User: The target is sporulation protein YabP from Eubacteriales: MIHITQRAHMSLTGLEKVISMEPELVEVETTADHLAIKGQNLHAEKLDMEKGELQLTGTIQGMLYSDKKGKKKAAAIAKRLFR
The starting antibody Fv is: VH: EVQLQQSGPELVKPGASVKMSCKASGYSFTGDFMHWVKQKPGQGLEWIGYIILNSGYTKYNEKFKGKATLTSDKSSSTAYMELSSLTSEDSAVYYCARGVDLEYWGQGTLVTVSA VL: DIVMTQSPATLSVTPGDRVSLSCRASQSVFDLLHWYRQKSHESPRLLIKYATKLESGIPSRFSGSGSGSDFTLSINSVEPEDVGVYYCQNGLSSPKTFGSGTKLEIK

This is the structural model for those sequences.
Amino acid sequence: MIHITQRAHMSLTGLEKVISMEPELVEVETTADHLAIKGQNLHAEKLDMEKGELQLTGTIQGMLYSDKKGKKKAAAIAKRLFR
Amino acid sequence: EVQLQQSGPELVKPGASVKMSCKASGYSFTGDFMHWVKQKPGQGLEWIGYIILNSGYTKYNEKFKGKATLTSDKSSSTAYMELSSLTSEDSAVYYCARGVDLEYWGQGTLVTVSA
Amino acid sequence: DIVMTQSPATLSVTPGDRVSLSCRASQSVFDLLHWYRQKSHESPRLLIKYATKLESGIPSRFSGSGSGSDFTLSINSVEPEDVGVYYCQNGLSSPKTFGSGTKLEIK
């Protein structure tokens, strides 16, 4: 069990699918990965499917990556988001 | 080509349960998402929920919690929906739809609840 | 829940007419808005996703516009095969609600 409350804002590029945008869980697909973002009061400030951009706000408590082919690659997506 | 084959029509009595299936074939890049949608005769579409076949994760429309139960068998690429405590309000065609954005639809399963 | 409101409920047209079907979301869905057509006795078919993106195999006379909460499906020259019920859908969040539909029919 891990609690991380450091930033209330996340920017993502390379967005290909929005699975669900829920206050406690945001699930998306990028080019390589499925990304699950767990938190509280999560909502989008900006979302553009043509440009593949997401700006998410709220309390971010964790992130989980899974490869679309069944492998997890948590570090690769995090590097693109926090560069 | 993705194809979805749903189980045949059901005639059931009030208070019973029914379990229907949706078998997927072909390749779909959008993966293991299966949505379920209700349509009463002559009426519009109601989203029931989805199941992620790979993980078994489900998300339900609150209206259908306690009424519908979604399950899957990943090895056979088959999704299931069980409807419980049937009433006449449950008489409808039920569609499965595969893909994150409901890209591929089955032919529908007619459920008729008759006293 | 995001309520999707479609208008008109029924649209009677002559082949060749340009038509526009309206969909309004009760709160912003950004561009996560999908359009389906259901012909009589058939399953729904996805026409447009993300408000403006035509699916493969859909004729170019179909187009979508709008973002946020106001969306339009346009058919620039209606053909007899376009008869059916058109539904918009919230693709953003659960529940992924559909609009009540617009029935398109030929006079």
Where do they meet?

Model: Mostly along the target's strands, at E16 to E22, L25, E27, E29 and A44 to D48, with loop residues such as M49 alongside. Numbering is sequential along each chain. All structures and binding effects here come from computation, not experiment.

User: What does light-chain S94G do?

Model: It is predicted to be neutral. The CDR-L3 serine hydrogen-bonds to target E22 through both side chain and backbone, and glycine keeps only the backbone bond. Light-chain L92 also loses its backbone bond to target M21. The hydroxyl seems dispensable, and the start remains the baseline.

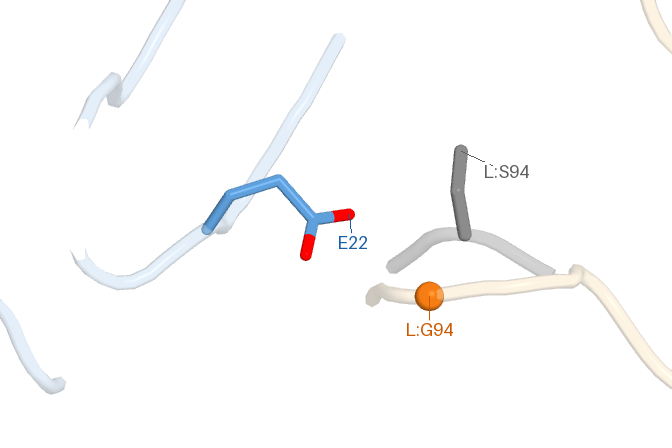
Light-chain S94G near target E22, with old side chains gray, new ones orange and target residues blue in all close-ups. These views use one predicted model apiece and draw its polar contacts as dashes; the discussion ignores those that don't recur across predictions.

User: And light-chain Y50K?

Model: Predicted affinity is much lower. The CDR-L2 tyrosine rests against target M49, whereas the lysine design has no reliable placement. A charged, flexible chain probably covers methionine less well than a ring does.

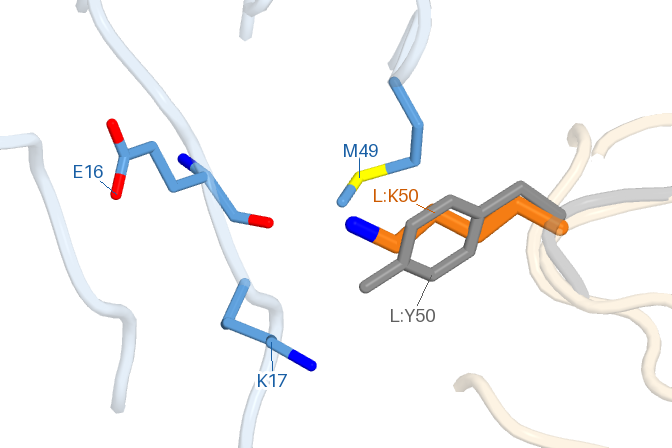
Light-chain Y50K overlaid on the baseline pose, with target E16, K17 and M49.

User: What about heavy-chain F33L with light-chain D31S?

Model: The modelled interaction is about as strong as before. Heavy-chain F33 packs against target I19, which leucine only grazes. Light-chain D31 contacts target D48, despite their like charges, and M49, whose backbone it hydrogen-bonds; serine just brushes M49. The antibody shifts, losing its salt bridges to target K17 while heavy-chain Y50 and Y57 hydrogen-bond to target E22 and E24. Gains may offset losses, and neither substitution is kept.

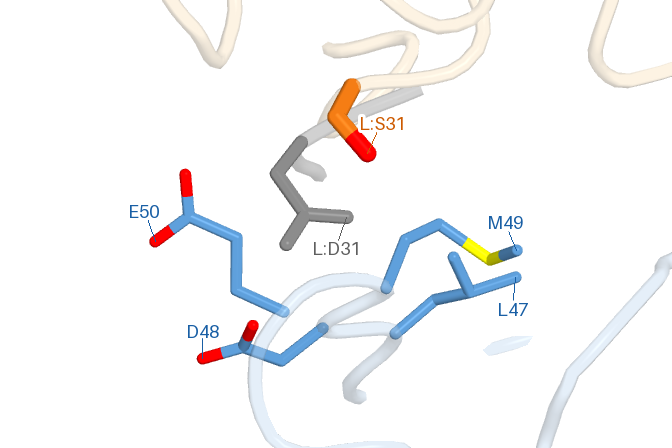
Light-chain D31S beside target L47, D48, M49 and E50.

User: How does heavy-chain D101N fare?

Model: It is predicted to be strongly deleterious. The CDR-H3 aspartate forms a salt bridge with target K17, and with asparagine the complex cannot be modelled with confidence. The two are similar in shape, so the charge probably matters here.

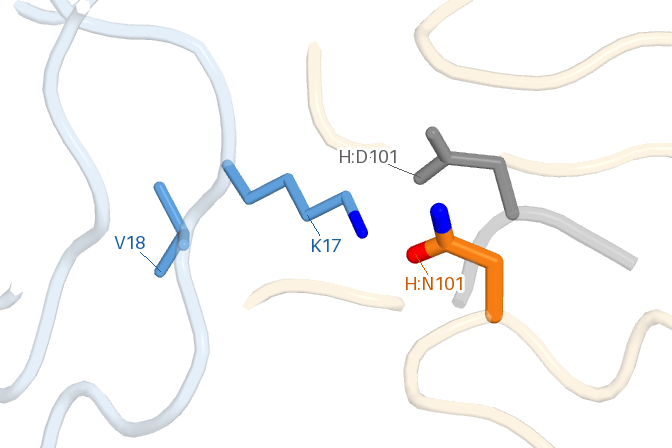
Heavy-chain D101N with target K17 and V18.

User: Light-chain S93N?

Model: Predicted affinity is essentially unchanged. Serine skims target S20 to E22, while the larger asparagine packs against M21. The pose moves, giving heavy-chain K59 a salt bridge to target E24 but breaking those to K17 and the light-chain L92 backbone bond. The baseline stays.

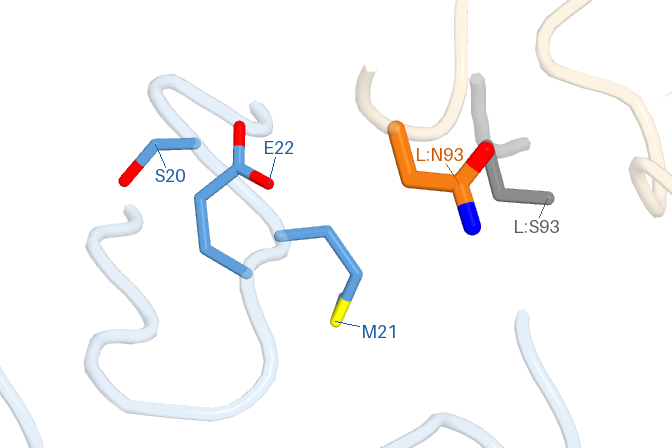
Light-chain S93N alongside target S20, M21 and E22.

User: What happens with light-chain L32M?

Model: The modelled interface deteriorates. Both side chains sit against a hydrophobic patch of target V18, L47 and M49. Despite new heavy-chain contacts with target A75 and E24, light-chain L92 and K96 lose their hydrogen bonds to the target backbone. Branched leucine may seat the light chain more precisely.

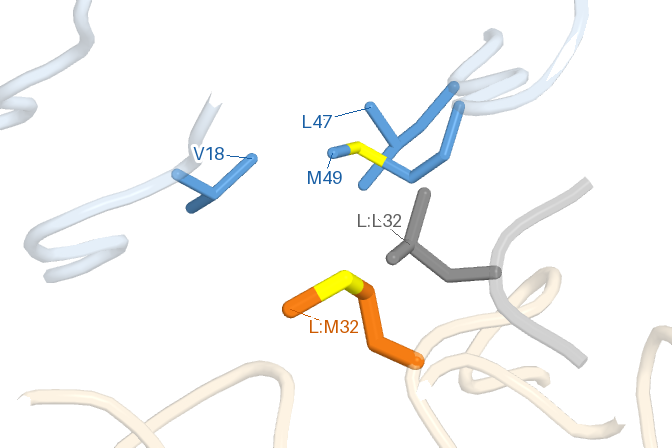
Light-chain L32M against target V18, L47 and M49.

User: And light-chain D31W?

Model: This design is a far poorer predicted binder. Aspartate hydrogen-bonds to the backbone of target M49; tryptophan yields no dependable pose. Since serine was tolerated in a paired design, bulk is the likelier problem.

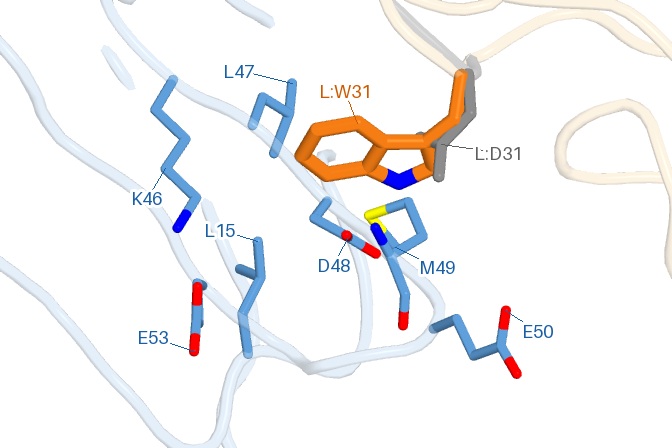
Light-chain D31W overlaid on the baseline pose, near target L47, D48 and M49.

User: What of heavy-chain Y50M with light-chain L32W?

Model: The modelled interaction gets much weaker. In the baseline, heavy-chain Y50 lightly touches target I19, S20 and E27, and light-chain L32 fits the hydrophobic patch. The new pose is uncertain. Tryptophan may crowd the patch, but the two effects cannot be separated.

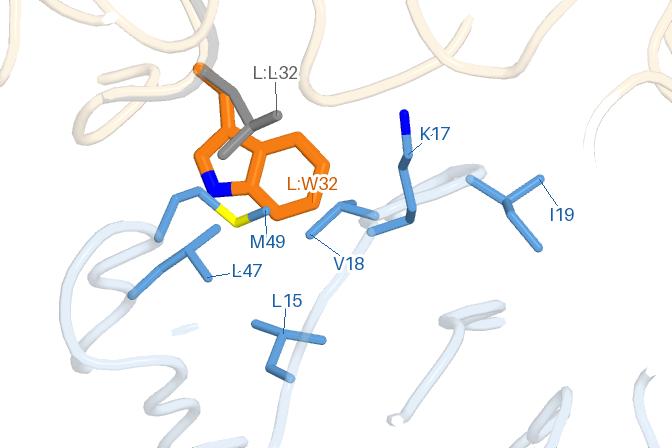
Light-chain L32W overlaid on the baseline pose, near target V18, L47 and M49.

User: Heavy-chain K59R with light-chain K96I?

Model: Together they are predicted to be highly deleterious. Heavy-chain K59 lies against target E22, and light-chain K96 hydrogen-bonds to the backbone of target I19. No convincing pose emerges. Isoleucine's side chain cannot make that bond, though this pair alone cannot assign blame.

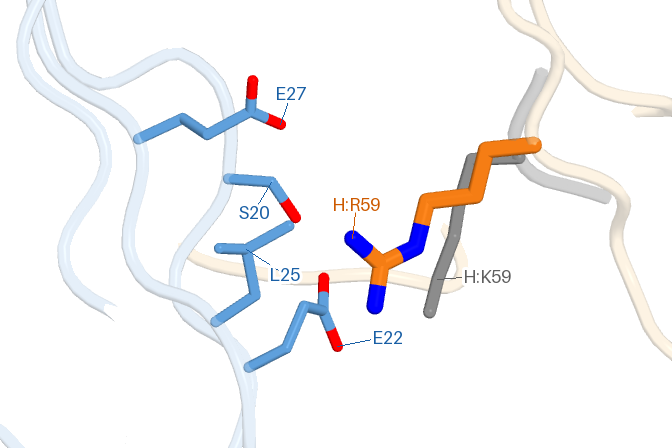
Heavy-chain K59R overlaid on the baseline pose, with target S20, E22, L25 and E27.

User: How about heavy-chain G31D with light-chain S94A?

Model: Predicted affinity is higher, and this design becomes the baseline. Heavy-chain position 31, in CDR-H1, makes no consistent target contact before or after. Alanine drops the serine's side-chain bond to target E22 and keeps the backbone one. These contacts don't explain the gain, and neither substitution can take sole credit.

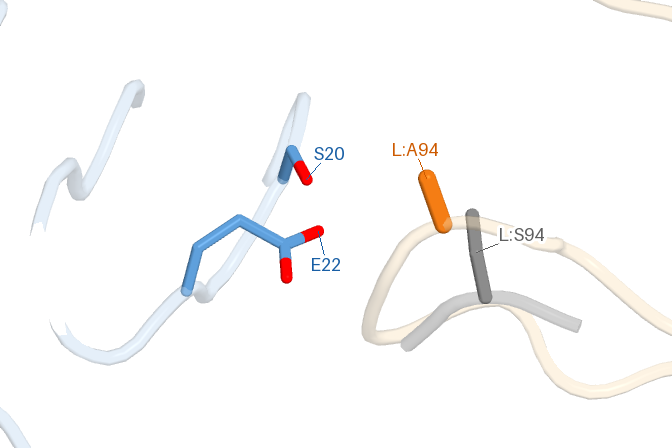
Light-chain S94A near target S20 and E22.

User: What does light-chain L32Q do?

Model: The modelled interface deteriorates sharply. Leucine's packing on target V18, L47 and M49 gives way to an unresolved pose. A polar amide probably suits this greasy surface poorly, and the methionine result suggests shape matters too.

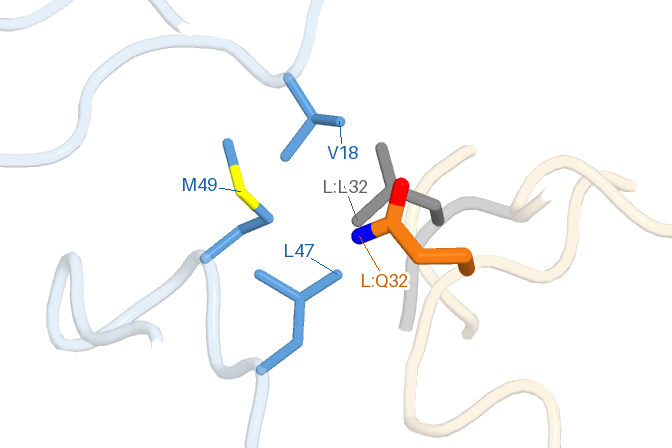
Light-chain L32Q with target V18, L47 and M49.

User: And heavy-chain F33L by itself?

Model: It is predicted to be beneficial and joins the baseline. Leucine packs against target I19 as phenylalanine did, and heavy-chain K59 regains contact with target E22. The smaller side chain may let the heavy chain settle more comfortably.

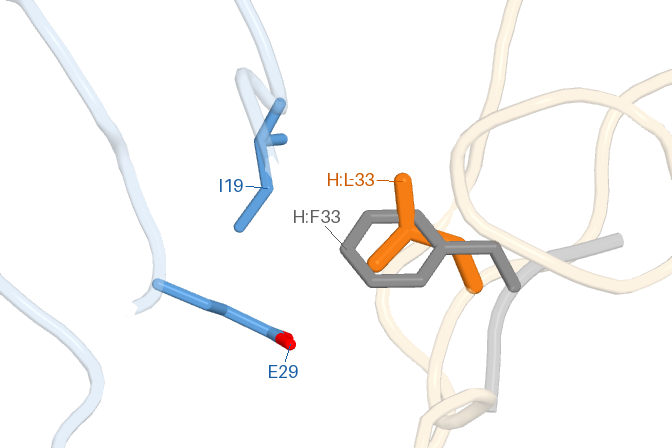
Heavy-chain F33L beside target I19 and E29.

User: Heavy-chain I52E?

Model: The modelled interaction gets stronger, so this is carried forward. The CDR-H2 isoleucine hardly reaches target E27, and glutamate puts a negative charge close to it. Like charges should repel, so the contacts leave this gain unexplained.

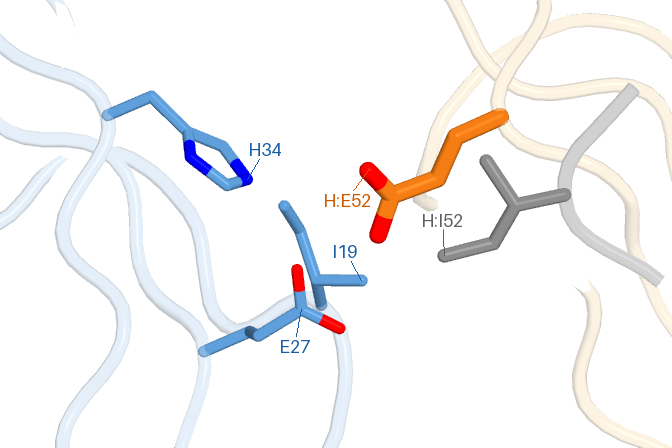
Heavy-chain I52E near target I19, E27 and H34.

User: What about light-chain F30Q?

Model: Predicted affinity is lower. The CDR-L1 ring lies along target A44, E45, K46 and L47. Glutamine hydrogen-bonds to the A44 backbone but packs only against A44 and L47, and light-chain D31 loses its packing on target D48. One bond apparently cannot replace broad coverage.

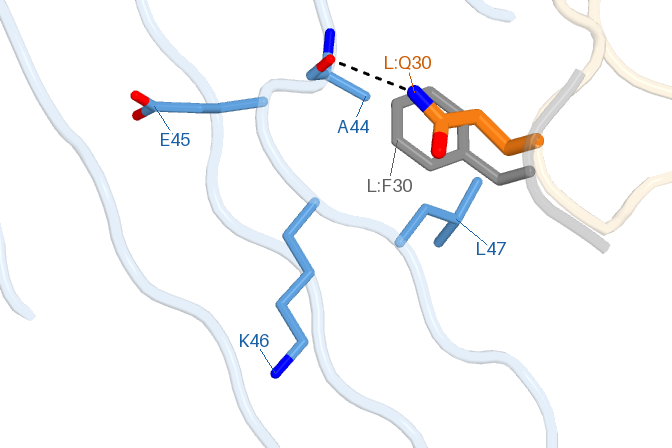
Light-chain F30Q along target A44, E45, K46 and L47.

User: Light-chain Y50K with light-chain K96G?

Model: The design is a much poorer predicted binder. The tyrosine against target M49 and the lysine bonded to target I19 are both gone, and no trustworthy pose remains. Y50K was already damaging alone, so this says little about K96G.

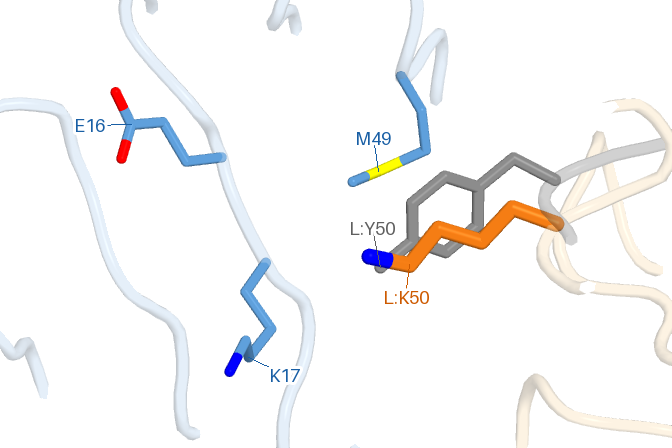
Light-chain Y50K with target E16, K17 and M49.

User: And light-chain F30L?

Model: The modelled interaction gets far weaker. Of the target stretch from A44 to L47 that phenylalanine covers, leucine retains only L47, and light-chain D31 again loses its packing on target D48. Along with glutamine, this suggests the ring's breadth matters more than hydrophobicity alone.

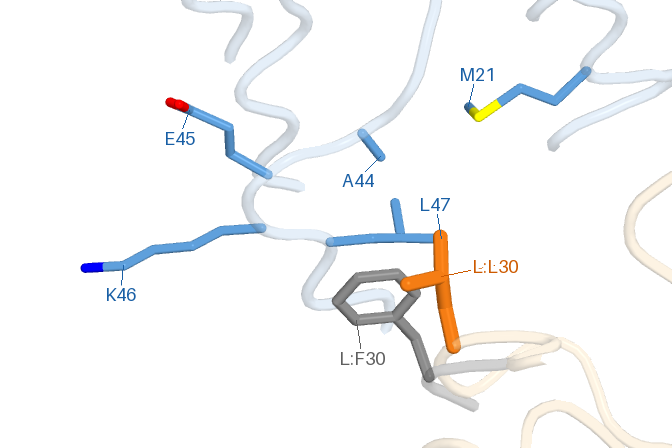
Light-chain F30L near target M21 and A44 to L47.

User: What does heavy-chain K59R do alone?

Model: It is predicted to be neutral and is not kept. Arginine lies against target E22 just as lysine does, with the same charge. That points to light-chain K96I as the trouble in the earlier pair, although the baseline has since changed.

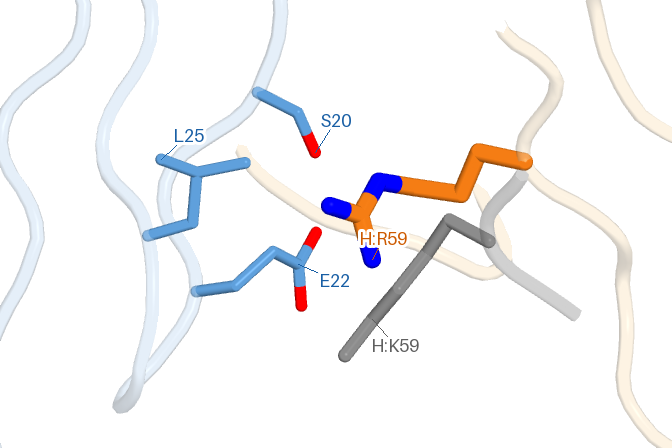
Heavy-chain K59R beside target S20, E22 and L25.

User: Heavy-chain E103D?

Model: The modelled interface deteriorates. The CDR-H3 glutamate forms a salt bridge with target K17, but aspartate makes no lasting target contact, probably because it is too short. The pose shifts, bringing heavy-chain Y50 against target S20 and moving light-chain K49 away from K17, without making up the loss.

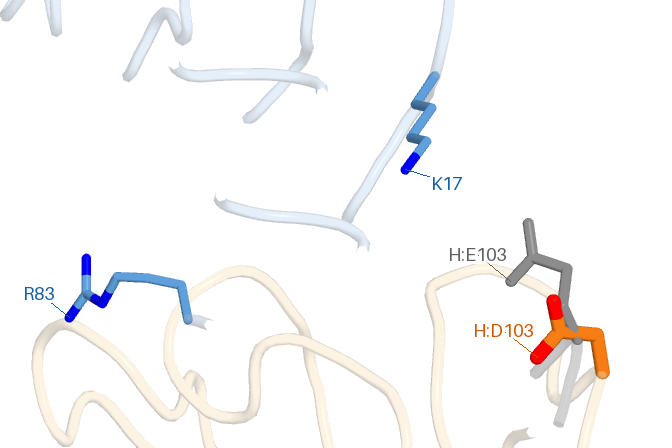
Heavy-chain E103D with target K17 and R83.

User: Which design is best overall?

Model: The one with heavy-chain G31D, F33L and I52E plus light-chain S94A, a far better predicted binder than the start: VH: EVQLQQSGPELVKPGASVKMSCKASGYSFTDDLMHWVKQKPGQGLEWIGYIELNSGYTKYNEKFKGKATLTSDKSSSTAYMELSSLTSEDSAVYYCARGVDLEYWGQGTLVTVSA VL: DIVMTQSPATLSVTPGDRVSLSCRASQSVFDLLHWYRQKSHESPRLLIKYATKLESGIPSRFSGSGSGSDFTLSINSVEPEDVGVYYCQNGLSAPKTFGSGTKLEIK

Its interface is modelled with confidence. Heavy-chain D31 now contacts target K72, and heavy-chain E103 bridges to target K17, though the heavy-chain D101 bridge no longer appears.

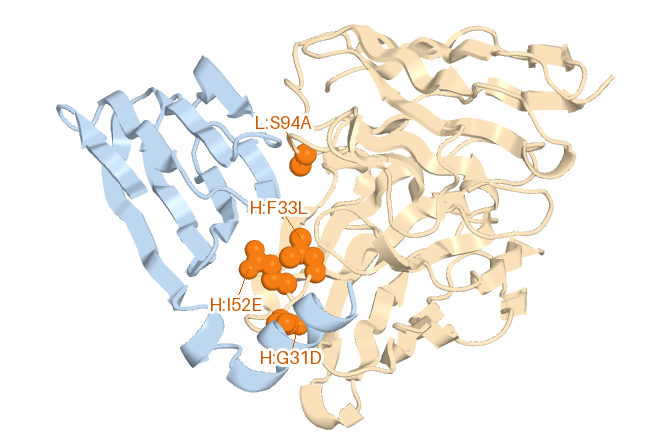
The final complex, with the target pale blue, the antibody pale orange and side chains that differ from the start as orange spheres.

User: So what does this target want from a binder?

Model: The predictions favor well-fitted hydrophobic packing: a broad ring at light-chain 30 over target A44 to L47, leucine at light-chain 32 against V18, L47 and M49, tyrosine at light-chain 50 on M49, and leucine at heavy-chain 33 on I19.

Around that core, they favor acidic CDR-H3 residues near target K17, with aspartate at heavy-chain 101 and the longer glutamate at 103, and probably light-chain K96 for its bond to the I19 backbone. Glutamate is preferred to isoleucine at heavy-chain 52 for unclear reasons. Light-chain 93 and 94 tolerate the small side chains tried, and heavy-chain 59 accepts lysine or arginine.

They disfavor a smaller side chain at light-chain 30, great bulk at 31, polar or reshaped replacements at 32, lysine at 50, and neutralizing heavy-chain D101 or shortening heavy-chain E103.